Student: The target is a MaoC-like domain-containing protein from Actinomycetes.

Target sequence: MTARVFATPADLLGAVGERLGTSSWRTVDQRTVDGFAEVTGDHQWIHRAGPAADAGPFGGPVAHGFLTLSLVVPMLDEVLRVDGASSVVNKGVDALRFTAPVPAGGRVRVTAELASAKSRPRDFVEAVLSVVVEIEGKLRPACKADLVMLYR

Starting minibinder: GKEIKKKVEKIAKKAAKEAEKAMENDDDEDEDMWYAANVKYDIKTGRAKVGIMPAPDGAEDTYYVEGNTVYYSYVFRRRKR

In silico complex, binder last:
Amino acid sequence: MTARVFATPADLLGAVGERLGTSSWRTVDQRTVDGFAEVTGDHQWIHRAGPAADAGPFGGPVAHGFLTLSLVVPMLDEVLRVDGASSVVNKGVDALRFTAPVPAGGRVRVTAELASAKSRPRDFVEAVLSVVVEIEGKLRPACKADLVMLYR
Amino acid sequence: GKEIKKKVEKIAKKAAKEAEKAMENDDDEDEDMWYAANVKYDIKTGRAKVGIMPAPDGAEDTYYVEGNTVYYSYVFRRRKR
């Protein structure tokens, strides 16, 4: 799929309610999971390759929920571009829910919808992107969230 | 042994019951959700750590021992309100 392109931040104001697109699949390999564990200090056994995780309820190690959310950032580059923006601010995340575990070695992708857009001071446009992160081969998404973005 | 398994089961079920109560009036009630209470238990010290996260559909309780560490997961359903 090709990214939805907006020439300026103001163009977002006219696209509220539109589905922006879906990224390509991205593999979440064990090396990535291990790196996230090291950076964050989250060494819970369910994320670690080995016999304990293999014997566990997931049949193997799983990615951290926050790793999955964090990967939305690069995946969203495939869904949305605001070419005329000189700056982008990740203002916040609303309504975040983790709904299914992502197996290490599994693939994820993001679909985004423009839930709202409004003008803000200093020529920013505030956009809320409702995102769903799918897991390849699974009906339940890995997570859902509303990303609050500022574009200028 | 059998005594240790019963202990970790109690730990997991207590955590699951507390989590279910905390989630009873959650606004996000569009689907029944399955969770796993994942216990790591140290036989020598008696210390336990429990984490709860979504479980895949069809997941079952699991019990695994490695050395002095017990890994137990209790699968439970979030009650819909």

Tutor: Every structure and outcome here is computed, and none is measured.

Student: What does D32N+N38W+A59V do in the first trial?

Tutor: Predicted affinity is lower, so the starting design remains the parent, the design that swaps are made on. The binder's W38 keeps the old strand contacts with target W45 and I46 and adds Q44. In the binder's loops, N32 loses the backbone hydrogen bond to target R140, and V59 still only grazes target P57. No single swap can be blamed.

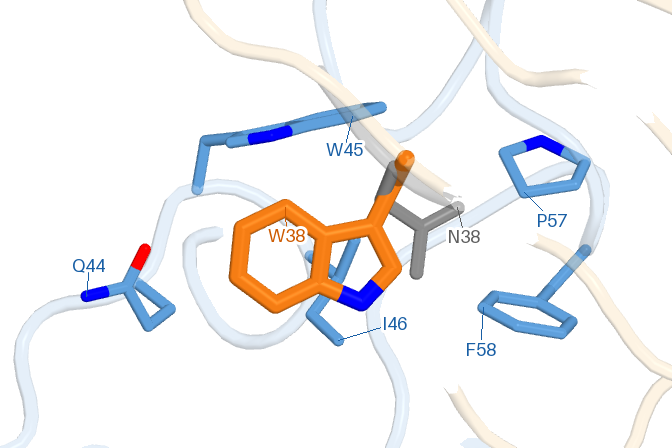
Binder swap N38W, old side chain gray and new orange, with target Q44, W45 and I46 in blue. These views use one predicted model apiece and draw its polar contacts as dashes; the description keeps to bonds found in a majority of the models.

Student: What about N38I+E60V+Y71I?

Tutor: That design is far less likely to bind, by the model. In the parent, N38 and Y71 both lie against target W45, while loop residue E60 skims target P57. The variant cannot be placed reliably, so disruption around W45 is only an inference.

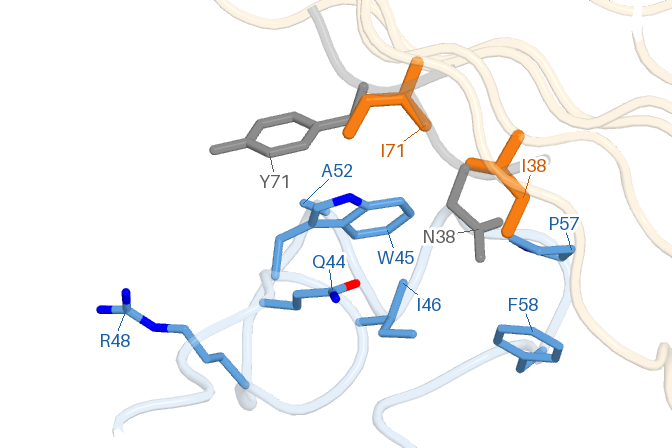
N38I and Y71I with target W45, I46, R48 and A52.

Student: And Y71W alone?

Tutor: It is predicted to be deleterious. Tryptophan on this fourth strand still meets target W45 and A52, but tyrosine's hydrogen bond to target R48 is gone. The missing hydroxyl or the bulkier ring may be responsible.

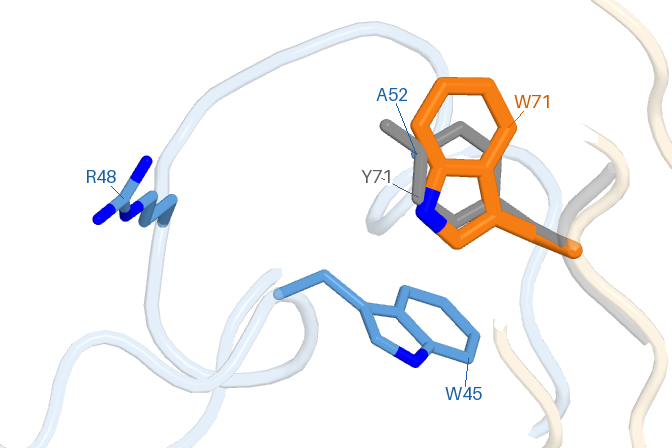
Y71W beside target W45, R48 and A52.

Student: How does A36L+P54I+E66R fare?

Tutor: The calculation strongly disfavors it. On the binder's strands, L36 gains contact with target P57 and F58, and R66 with P51. Binder position 54 shifts from target F98 and T99 to T99, A100 and P101, and binder D32 loses its bond to R140. Removing a rigid proline may matter, but this trial doesn't isolate it.

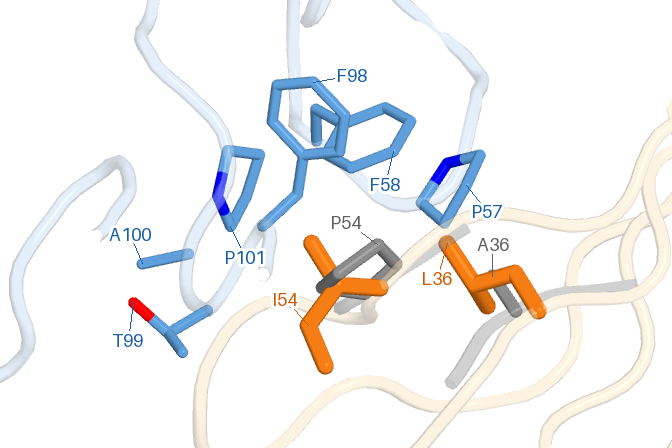
P54I and A36L with target P57, F58 and F98 through P101.

Student: What happens with E31D+V39I+Y71L?

Tutor: Predicted affinity drops. The binder's shorter D31 loses the loop's salt bridge to target R140, and L71 keeps target W45 but gives up A52 and R48. Binder I39, like valine, hardly reaches W45, and binder K40 slips off that ring. Any of the losses could contribute.

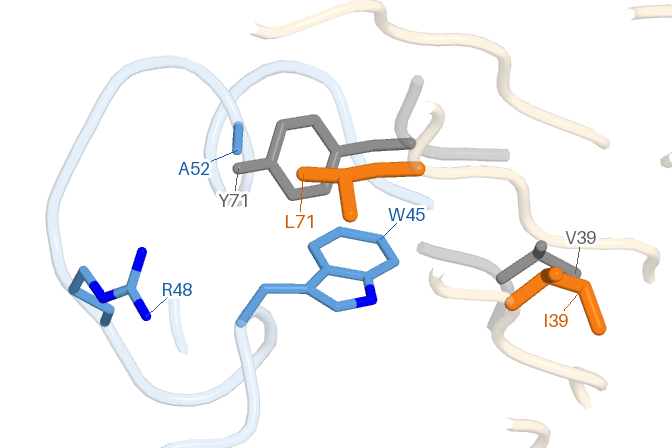
Y71L and V39I near target W45, R48 and A52.

Student: And M53F?

Tutor: Predicted affinity is higher, and this becomes the parent. On the binder's second strand, methionine sits against target I46, F58 and V62. Phenylalanine retains these and also reaches G65 and P101. A rigid ring plausibly suits this nonpolar patch better than a flexible chain.

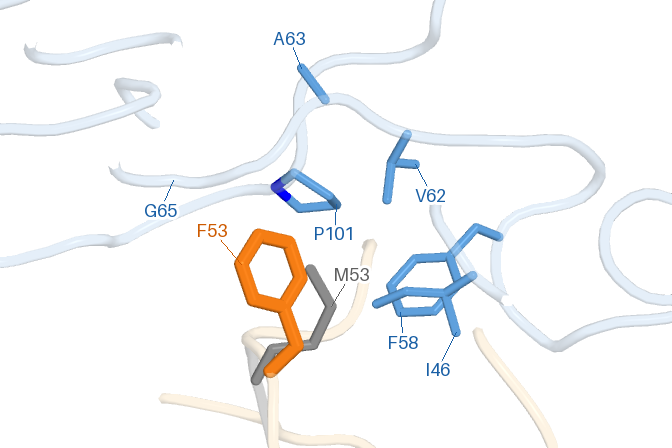
M53F among target I46, F58, V62, G65 and P101.

Student: What does D32P do?

Tutor: It is predicted to be neutral and is not kept. In this parent, D32 only brushes target R140. Proline rests on target T99 instead, while binder M33 loses that contact and binder E31 pairs with target R97. The loop seems able to trade one arrangement for another.

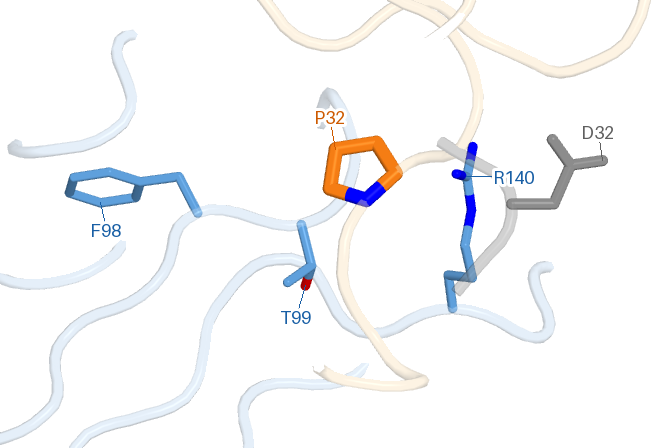
D32P with target F98, T99 and R140, the old binder laid onto the new pose.

Student: How about D28G?

Tutor: Predicted affinity is about the same, so the parent stays. Glycine removes the binder loop's salt bridge to target R97, which suggests this charge pair adds little by itself.

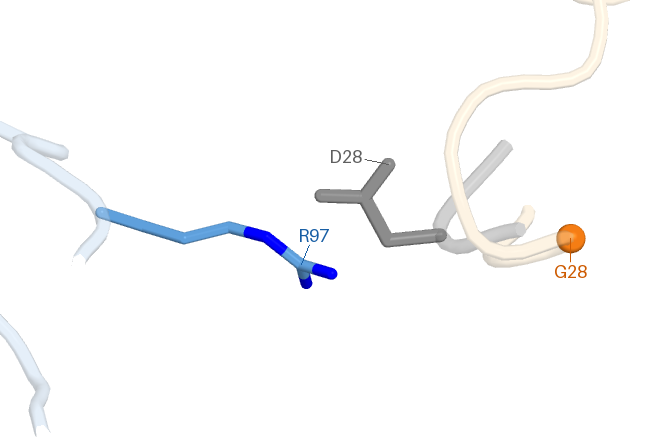
D28G beside target R97.

Student: And D32Q?

Tutor: The calculation has no real preference, and D32 stays. With glutamine, a marginal contact with target R140 becomes a backbone hydrogen bond, while binder F53 exchanges target G65 for H47. An added hydrogen bond need not bring a net gain.

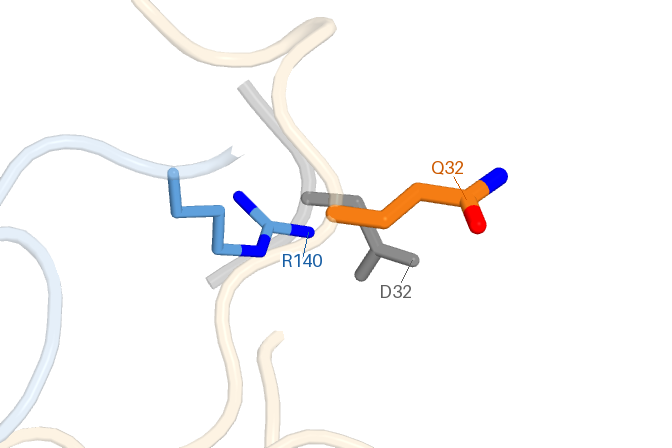
D32Q beside target R140.

Student: What comes of Y71G?

Tutor: Predicted affinity is much lower. The parent's Y71 lies against target W45 and A52, here without the R48 hydrogen bond, and the glycine variant has no dependable bound structure. Glycine both removes the ring and tends to weaken strands, so packing or folding could suffer.

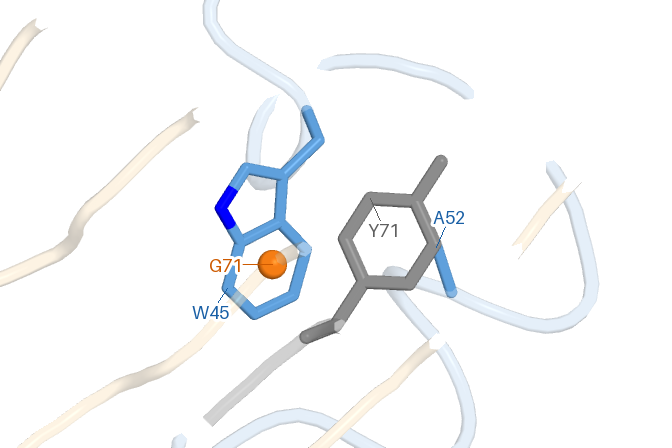
Y71G with target W45 and A52.

Student: And F53A?

Tutor: The swap is predicted to be neutral, so F53 stays. Alanine gives up the ring's contacts and only grazes target I46, while binder E31 gains a salt bridge to target R140. That might compensate, but the contacts don't really explain the result. It cautions against calling the ring essential.

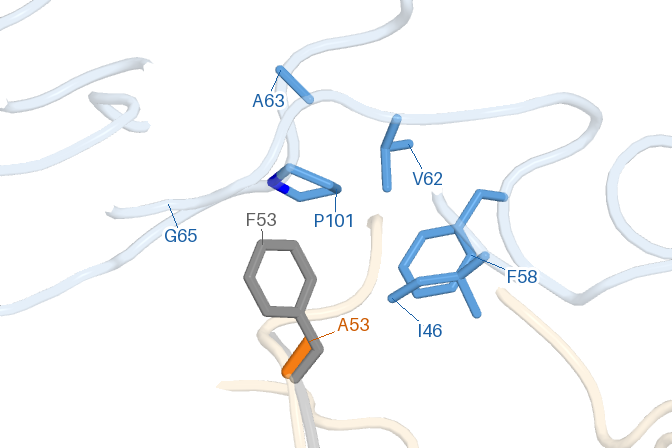
F53A among target I46, F58, V62, G65 and P101.

Student: What about M33Y?

Tutor: By the model, it is about as likely to bind, and the parent is unchanged. Both side chains lean on target T99 from the binder's loop, so that contact apparently accepts either shape.

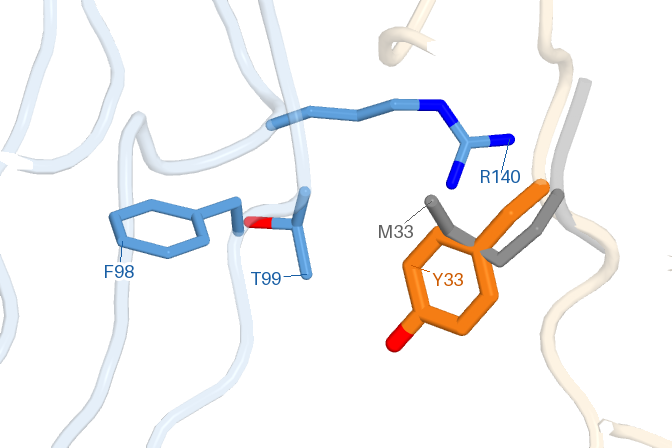
M33Y near target F98, T99 and R140.

Student: How does P54K+A55L+A59P turn out?

Tutor: It is predicted to be strongly deleterious. The parent's P54 rests on target F98, T99 and A100, its A55 skims target F58 and P101, and its A59 meets target P57. The variant yields no trustworthy placement. Added charge, extra bulk or a stiffened loop could each disturb this largely nonpolar fit.

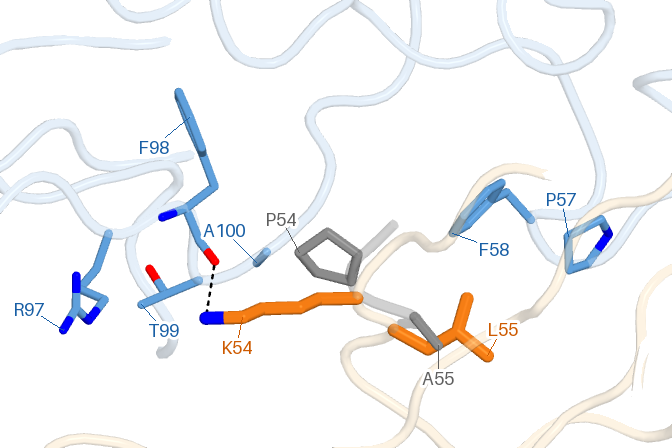
Binder swaps P54K and A55L with target F58, F98, T99 and A100.

Student: And E29V+K40E+I43K?

Tutor: The calculation favors it, and all three swaps enter the parent. On the binder's first strand, E40 settles against target W45, which lysine scarcely reached in the previous parent. In the loops, binder V29 now grazes target R97, while position 43 still has no stable contact. Glutamate might suit the positive charge of target R48, but no salt bridge appears, and the credit can't be assigned to one swap.

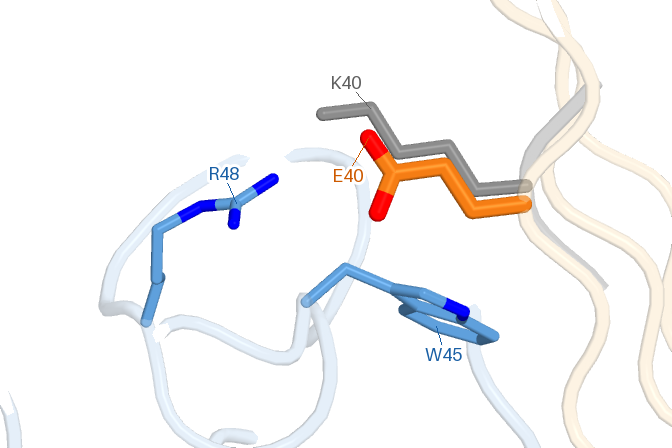
K40E with target W45 and R48.

Student: What does D30E+A55G+Y71Q do?

Tutor: The design is less likely to bind, by the model, and is dropped. The salt bridge from binder position 30 moves from target R140 to K144. Binder G55 stays at the edge of target F58 and P101, and binder A59 leaves target P57. Q71 still meets target W45 and A52, though without an aromatic face. That, a looser loop or the shifted charge pair could be the cost.

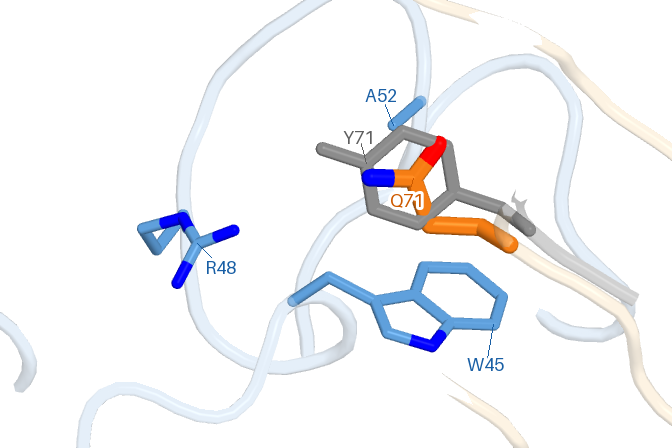
Y71Q beside target W45, R48 and A52.

Student: And K5R?

Tutor: Predicted affinity is essentially unchanged, so K5 stays. The swap preserves the charge on the binder's first helix, and neither residue holds a contact with the target.

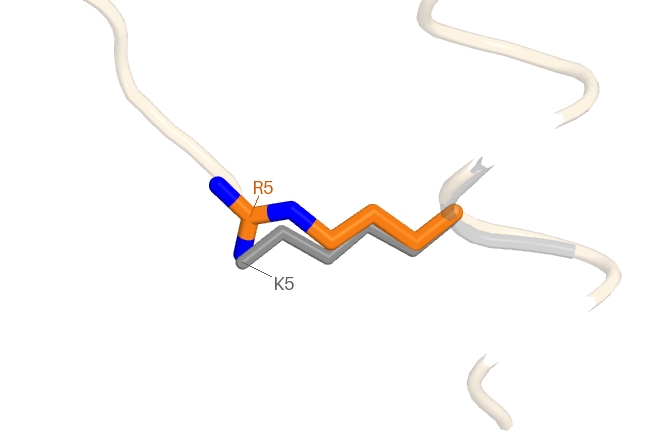
K5R, with no target residue close enough to be drawn.

Student: Which design is best overall?

Tutor: The one carrying E29V+K40E+I43K+M53F. Its predicted affinity is far higher than the starting design's, and its interface is modelled with confidence.

Final sequence: GKEIKKKVEKIAKKAAKEAEKAMENDDDVDEDMWYAANVEYDKKTGRAKVGIFPAPDGAEDTYYVEGNTVYYSYVFRRRKR

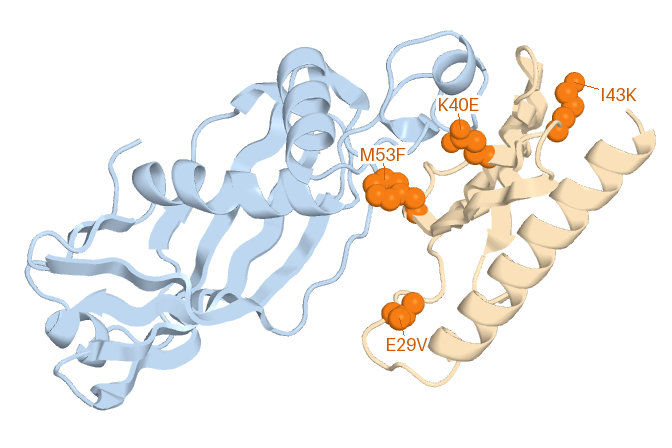
The final complex, target pale blue and binder pale orange, with side chains that differ from the start as orange spheres.

Student: What does this target want from a binder?

Tutor: The predictions favor strands that cover its nonpolar surface, with acidic loops alongside. Around target W45, the binder places N38, E40 and Y71, plus a backbone hydrogen bond from V39. Tyrosine is preferred at 71: tryptophan and glycine are each disfavored alone, as is every combination that replaces it.

Binder F53 covers target I46, F58 and V62 and is favored over methionine, although alanine is tolerated. Binder P54 and P56 supply compact, rigid side chains along target F98 through P101, and binder T62, Y64 and S73 line target P51 through P57. Of these five, only P54 is varied, and only in combinations.

The binder's aspartates at 26, 28, 30 and 57 pair with target R97 and R140, yet single swaps at 28, 32 and 33 are neutral in the predictions, suggesting some freedom in that loop. The calculations argue against replacing Y71, against the combinations that alter N38 or P54, and against assuming that more contacts mean higher predicted affinity.